Designing a minibinder against NfuA

The target was NfuA, an Fe/S biogenesis protein from Candidatus Portiera aleyrodidarum. Its site consisted mainly of strands, bordered by helical and loop residues, and offered backbone hydrogen bonds alongside hydrophobic and charged side chains.

Target sequence: MNKSIKESNIIITKSAQNYLANLLYNHNIANGVRIFLNKKYAEPSIEFCYKLSDNDIKIKLSKLNVYLDKESLPFIKNAVVDFTMDRLGGKLTIKIPKTENNYDLENKVNFIIDNEINPSLASHGGFIRLIKINNEKNAILQFDGGCKGCVSVNLTLKKHVKRILLERIPELTEIIDLTDHTDNNKAYYK

Starting binder, 63 residues: MNFDFFPEIYLIPFEDDDGRYLLVIEIFEDPDDPDLRRVRITIYDENGDELYRFEFRYRLPRR

Predicted complex (target, then binder):
Amino acid sequence: MNKSIKESNIIITKSAQNYLANLLYNHNIANGVRIFLNKKYAEPSIEFCYKLSDNDIKIKLSKLNVYLDKESLPFIKNAVVDFTMDRLGGKLTIKIPKTENNYDLENKVNFIIDNEINPSLASHGGFIRLIKINNEKNAILQFDGGCKGCVSVNLTLKKHVKRILLERIPELTEIIDLTDHTDNNKAYYK
Amino acid sequence: MNFDFFPEIYLIPFEDDDGRYLLVIEIFEDPDDPDLRRVRITIYDENGDELYRFEFRYRLPRR
């Protein structure tokens, strides 16, 4: 059994599979779709798979191939891809379940970010944003919102931000930096 | 059931004399205002490379 498939728990409904398969067939397009987190915008998305990536995990379904961006898996775990008819011919949705506790936890994290962390970072051109809190109570942050060009300072600031959040919010297990999961071969420093 | 905010996604393939393209329309709910929508329109070429991207917001009519 492929370990990555077990860890994803991604559900693509029969209606979504049928819709995507028919779309690919009727338009003679690439034989598959790719699901990923758009890290520039921190949002889940889907595209036709015209080219394979080293980080793609292939799932062969009966009517189509689905490719998952491996680096996106922690952020899209348990996603449900569904299709619903509408007046425009139908739409896909990608929904990720969240728990009631994560809502309260998100509010606590955002309060500290908005009222303490980002104001202090703004004087240095820095900004962070909470992307999500996963089921293990890890807070996933995006530091690329403004902490560029100062990697050594950014490292110290990142450690400080993580320490503040974990001290103030004991329900959190860990802080995950979304930037570390990118394919940033363009890092400013080595 | 509560979910993280997700796009509603429309995948619209089209072609012209130069090739095949994919128009993607993504509609997001605003996390702070249930009456706002953010729309992102992207066009990909046949190689999957992004040619164009445009975003705007609109407010739903309601009472």

At the start, the binder's first strand made backbone hydrogen bonds to target Leu92 and Ile96. Its second strand reached target Glu43, Ser45 and Phe48, and its third formed salt bridges with that same glutamate. None of these binders was made or assayed, so structures and outcomes alike are predictions. Each variant was built on the best design so far, called the template, and all replacements were in the binder.

1. For F3I/E46Y, the predicted result was near parity with the template. Binder Phe3, in a loop, had rested against target Lys95, Ile96 and Pro97, whereas isoleucine only grazed target Lys98. In another binder loop, Tyr46 met target Ile29 where glutamate had brushed target Tyr50. A loss and a gain may have cancelled, and neither replacement was kept.

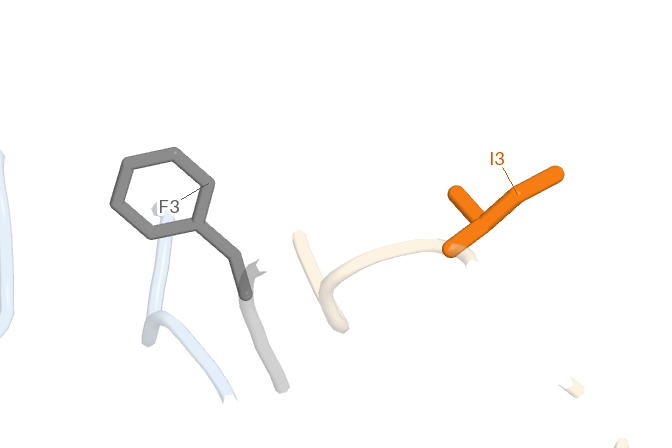
F3I with the old binder laid onto the new pose, the old side chain gray and the new one orange; target residues, otherwise blue, are too distant to be drawn. Here and below, any dashes link polar atoms that lie close in one sampled model; the text follows the consensus of the predictions, so the two can differ.

2. N2H/L11P/R38L, set against the template, was predicted to bind more weakly. The variant could not be placed reliably, so only the old contacts offered clues. Binder Leu11 had touched target Leu23 and Leu92, binder Arg38 had paired with target Glu43, and binder Asn2 had been peripheral. Proline in a strand and a lost salt bridge were both plausible causes.

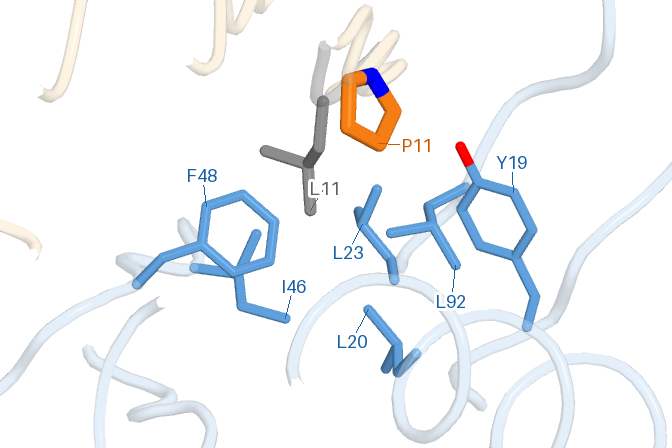
L11P among target Tyr19, Leu20, Leu23, Ile46, Phe48 and Leu92.

3. For predicted binding, F3L/R20E was detrimental, and again no dependable pose emerged. The binder gave up the ring that had lain on target Lys95, Ile96 and Pro97, and reversed a second-strand charge near target His27 and Asn28. Either change could have been responsible.

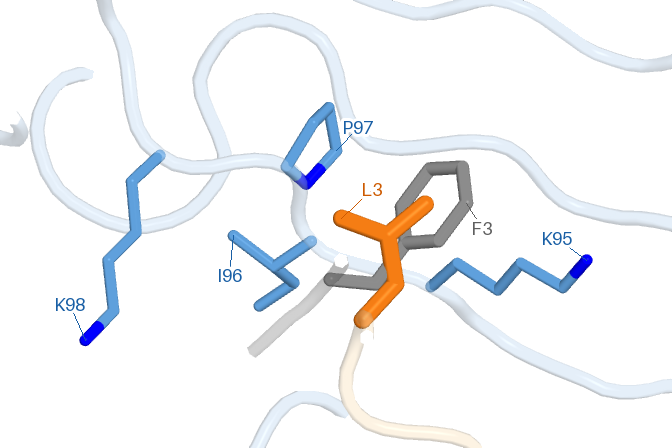
F3L beside target Lys95, Ile96, Pro97 and Lys98.

4. According to the prediction, F3W/P7V bound far better than the template. Binder Pro7 had leaned on target Pro44, while Val7 contacted target Ile94 and made a backbone hydrogen bond to it. Binder Phe5 also gained contacts with target Glu43 and Pro44 and a backbone bond to target Ile96, though binder Trp3 retained only target Lys95. Valine favors strands and has the amide hydrogen that proline lacks, so improved strand pairing was a likely explanation, but its share could not be separated from tryptophan's. Both replacements entered the template.

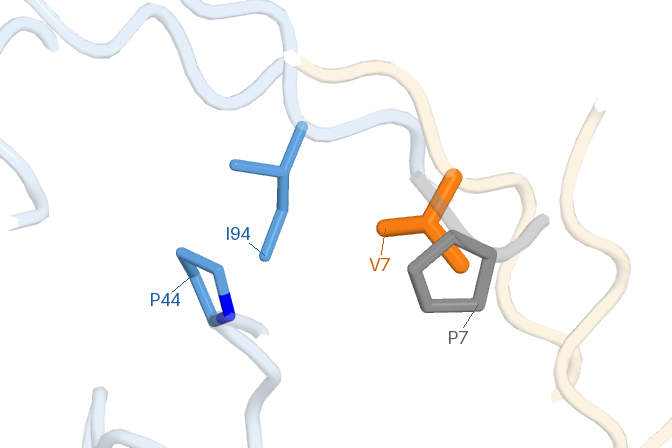
P7V with target Pro44 and Ile94.

5. With I9L/E55D, the binder was expected to bind less tightly. Binder Leu9 preserved the backbone bond to target Leu92, but its packing shifted from target Ile46 toward that leucine. On the fourth binder strand, the shorter Asp55 hardly reached target Tyr41, against which glutamate had rested. Both replacements were conservative, yet each loosened a contact, and they were dropped.

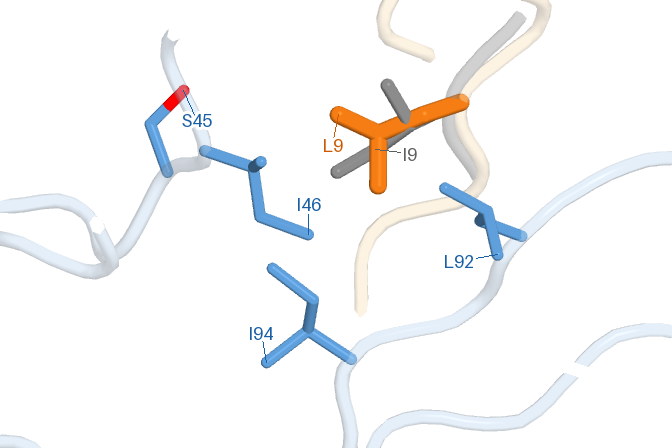
I9L with target Ser45, Ile46, Leu92 and Ile94.

6. For L22V/Y44R, the computed result was a gain in binding over the template. On the second binder strand, Val22 held on to target Phe48 and added target His27. On the third, Arg44 came just within reach of target Glu47, where tyrosine had lacked a lasting partner. Binder Ile9, Pro13 and Arg20 gained target Ser45, Phe48 and Ile29, respectively. A smaller side chain and a complementary charge may together have let the sheet settle closer. Both were carried forward.

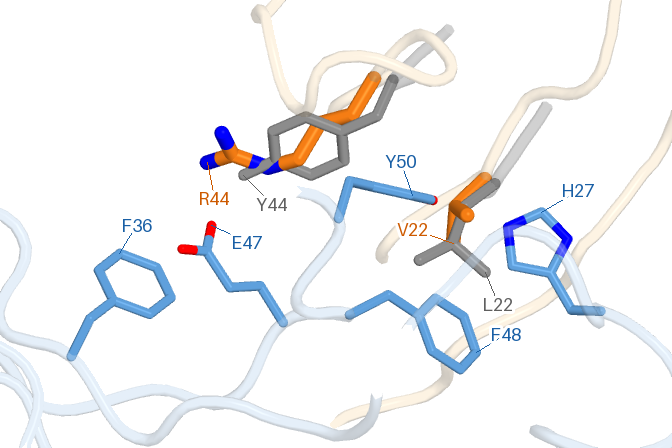
L22V/Y44R with target His27, Phe36, Glu47, Phe48 and Tyr50.

7. W3F/V7D/P13Y, compared with the template, was predicted to bind far more weakly, and its placement was uncertain. Aspartate put a charge, and a poor strand former, where binder Val7 had met hydrophobic target Ile94. Tyrosine may also have been too large for the space binder Pro13 had occupied against target Leu23, His27 and Phe48. The effect of restoring binder Phe3 could not be read separately.

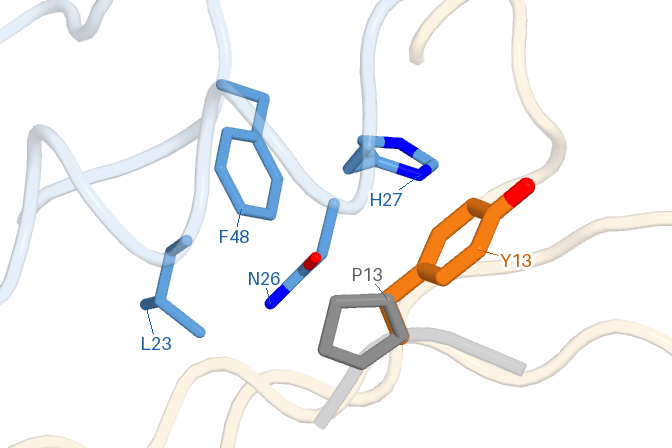
P13Y, with the variant laid onto the earlier design's pose, near target Leu23, Asn26, His27 and Phe48.

8. For modelled binding, V7F/D45T was strongly detrimental. Binder Phe7 retained the backbone bond to target Ile94 and reached target Pro44, but binder Phe5 lost target Glu43, and binder Leu11 moved from target Leu23 to Phe48. Binder loop position 45 only skimmed target Tyr50 with either side chain. The bulky ring may have gained its contact at the expense of the rest of the strand.

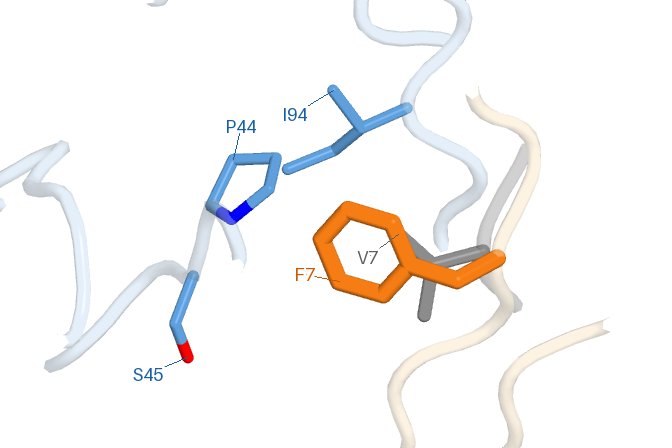
V7F with target Pro44, Ser45 and Ile94.

9. According to the prediction, D4L/F6Y bound about as well as the template. Binder Leu4 removed a like-charge encounter with target Asp104 and added packing against target Ile96, but sacrificed aspartate's hydrogen bond to the backbone of target Thr99, perhaps an even trade. Binder Tyr6 lay against target Thr93 and Lys95 just as phenylalanine had. The template stayed unchanged.

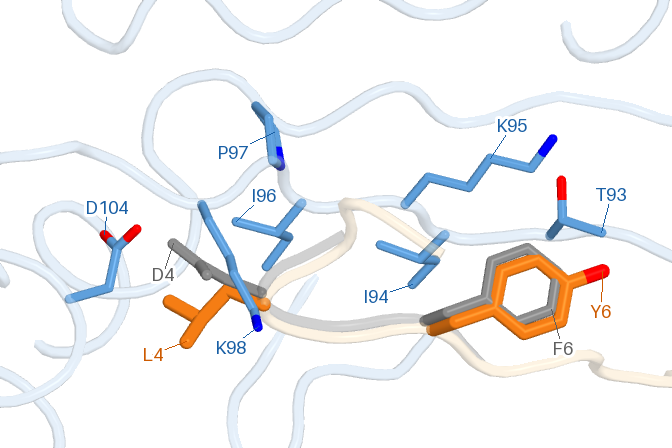
D4L/F6Y with target Thr93, Lys95, Ile96, Lys98 and Asp104.

10. With E8L/I9Y, the binder was expected to bind much less tightly. Binder Leu8 still touched target Lys91 but could not replace glutamate's salt bridge. Binder Tyr9 gained a hydrogen bond to the backbone of target Ile46 while losing target Ile94. Farther along, binder Pro13 lost target Phe48, and binder Arg20 lost a hydrogen bond to target Asn28. New salt bridges from binder Asp4 to target Lys98 and Lys132 apparently did not compensate.

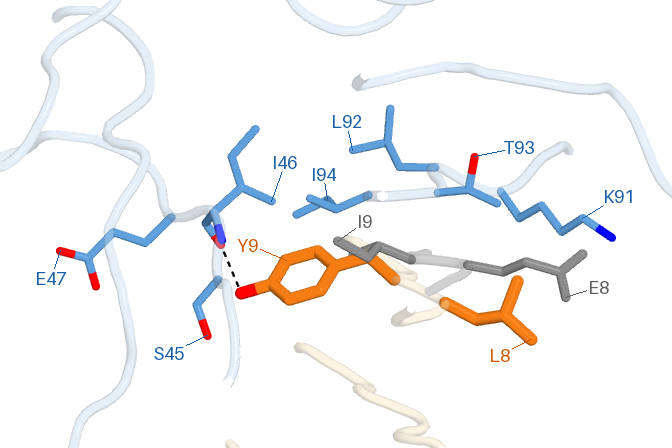
E8L/I9Y with target Ser45, Ile46, Lys91, Leu92 and Ile94.

11. For D4L/F6Y/E29R, the predicted result was a gain over the template. Binder Leu4 again lay against target Ile96 and Lys98 without the repulsion from target Asp104, and binder Tyr6 kept phenylalanine's partners. Since that pair had been neutral in variant 9, the difference pointed to E29R, at least in this combination. Yet this second-strand position had no persistent target partner before or after, so the contacts did not explain the gain. All three replacements joined the template.

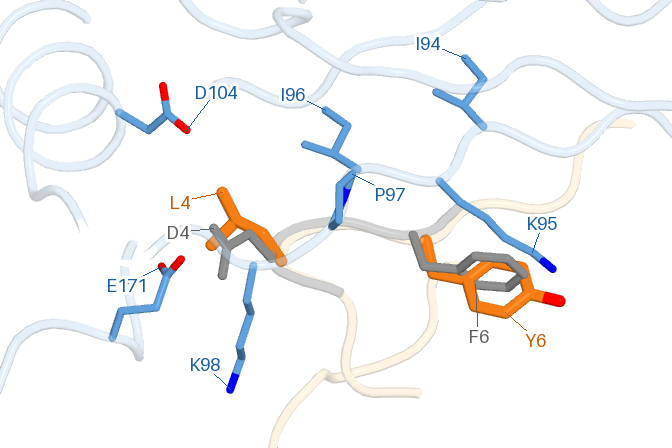
D4L/F6Y with target Ile94, Lys95, Ile96, Pro97, Lys98 and Asp104.

12. F5L/R44A, against the new template, was computed to bind more weakly. Binder Phe5 had spanned target Glu43, Pro44, Ile94 and Ile96; leucine kept the backbone bond but reached only Pro44 and Ile96 of that group. Alanine removed the salt bridge that binder Arg44 had by then formed with target Glu47. Binder Tyr6 and Ile9 also lost target Thr93 and Ser45, respectively. Reduced packing, the missing charge, or both could have accounted for the loss.

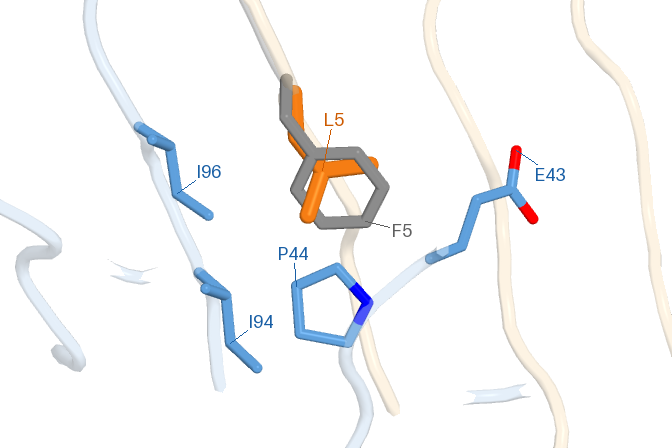
F5L with target Glu43, Pro44, Ile94 and Ile96.

13. For predicted binding, F5I/V7I was detrimental. Both backbone bonds survived, but binder Ile5 lost the ring's contacts with target Glu43 and Ile94, and binder Ile7 leaned on target Pro44 instead of Ile94. Binder Tyr6 again lost target Thr93. Together with variant 12, this suggested that strand pairing needed the support of side chains covering target Ile94.

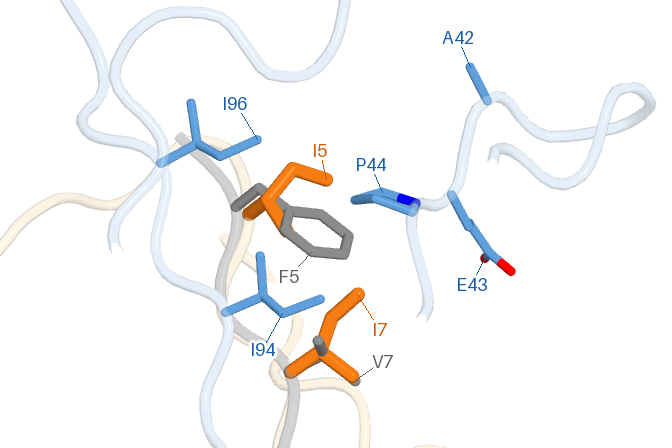
F5I/V7I with target Ala42, Glu43, Pro44, Ile94 and Ile96.

14. With I9L/P31D, the binder was expected to bind about as tightly as before. Binder Leu9 kept target Ile46 and traded target Ser45 and Ile94 for Leu92, while binder loop position 31 remained at the fringe of target Lys98. Binder Glu8 lost its salt bridge, but binder Asn2, Leu11 and Arg40 gained target Tyr103, Phe48 and Tyr41, respectively. Leucine thus seemed tolerable here, which cautioned against blaming it alone for variant 5. Neither replacement was kept.

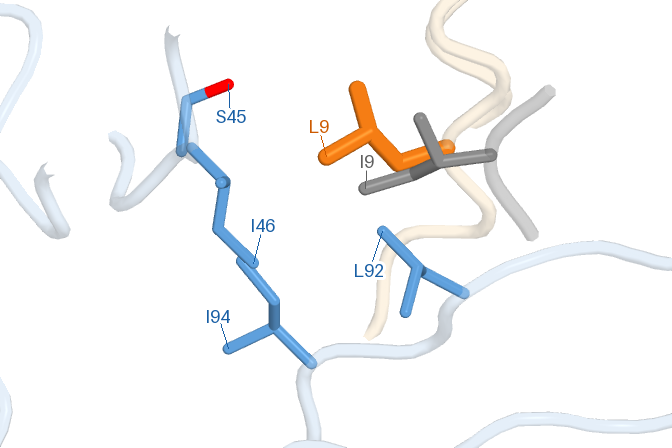
I9L beside target Ser45, Ile46, Leu92 and Ile94.

15. For E8F/Y10F/R20S, the modelled result was a large loss of binding relative to the template. Binder Phe8 touched target Lys91 and Thr93 but formed no salt bridge. Lacking the hydroxyl, binder Phe10 lost the hydrogen bond to target Asp86, along with contacts to target Leu88 and Gly90. Binder Ser20 fell short of target Ile29. Since variant 14 had tolerated losing the same salt bridge, that loss alone was probably not the whole explanation.

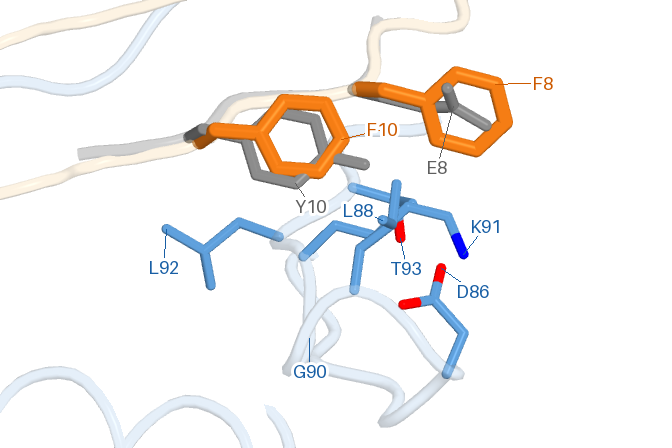
E8F/Y10F with target Asp86, Leu88, Gly90, Lys91 and Thr93.

16. According to the prediction, R20K/E26K bound worse than the template. Binder Lys20 preserved arginine's charge but not its contact with target Ile29. Binder Lys26 only brushed target Ser45 and Glu47, where glutamate had hydrogen-bonded to the serine. Binder Ile9 and Pro13 also lost packing, and binder Arg53 came near the like charge of target Lys40, suggesting a disturbance beyond the second strand.

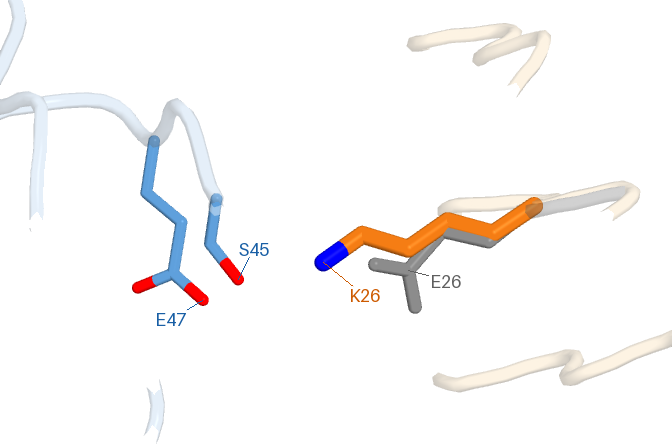
E26K, with the old binder laid onto the new pose, near target Ser45 and Glu47.

17. With L4K/N47D, the binder was expected to bind roughly as tightly as the template. Binder Lys4 kept the backbone bond to target Ile96 and added a salt bridge with target Asp104, while binder Trp3 lost target Lys95. Binder loop position 47 remained marginal to target Tyr50. Salt bridges compete with hydration, which may be why the new one brought no net gain. The template was retained.

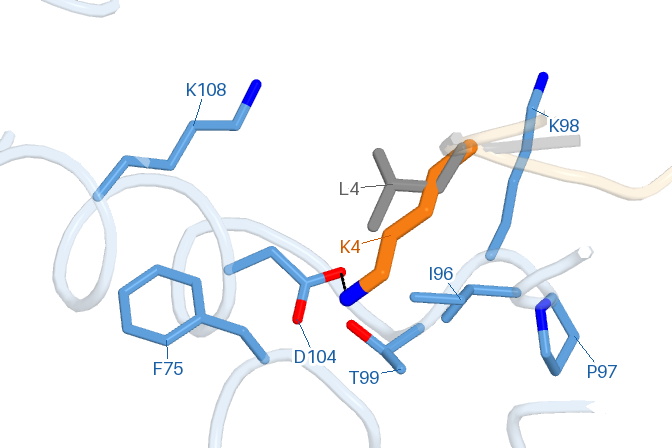
L4K with target Ile96, Pro97, Lys98, Thr99 and Asp104.

The best design overall was variant 11, carrying F3W/D4L/F6Y/P7V/L22V/E29R/Y44R. It was predicted to bind far better than the start, with a confidently modelled interface.

Final binder: MNWLFYVEIYLIPFEDDDGRYVLVIEIFRDPDDPDLRRVRITIRDENGDELYRFEFRYRLPRR

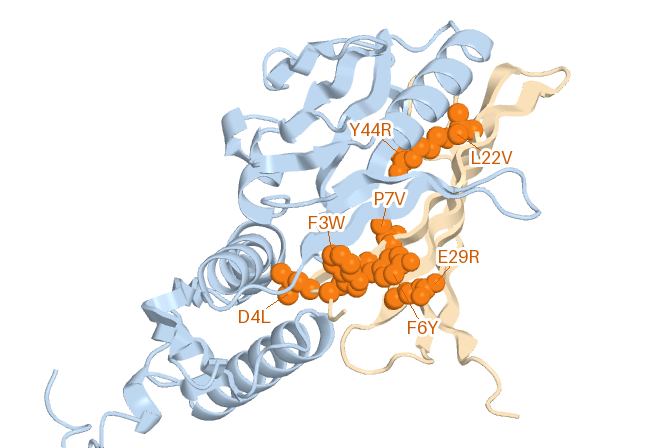
The whole final complex, with the target pale blue, the binder pale orange and side chains that differ from the start as orange spheres.

The predictions favored a first binder strand whose positions 4, 5, 7 and 9 paired with the backbone of target Ile96, Ile94 and Leu92. Its preferred side chains were an aromatic ring at 5, a compact valine at 7 and an aliphatic residue at 9, with binder Glu8 facing target Lys91 and binder Tyr10 reaching target Asp86. Binder position 4 accepted aspartate, leucine or lysine, and position 6 accepted phenylalanine or tyrosine.

Around that strand, the favored binder had Trp3 against target Pro97, small Pro13 and Val22 against target Phe48, Arg20 along target Ile29, Glu26 bonded to target Ser45, and arginines at 38, 40 and 44 opposite target Glu43 and Glu47. Most of these preferences were inferred from combined replacements. With that caveat, the predictions argued against proline at binder positions 7 or 11, an acid at 7, large rings at 7, 9 or 13, and stripping the polar groups from 8 and 10 together.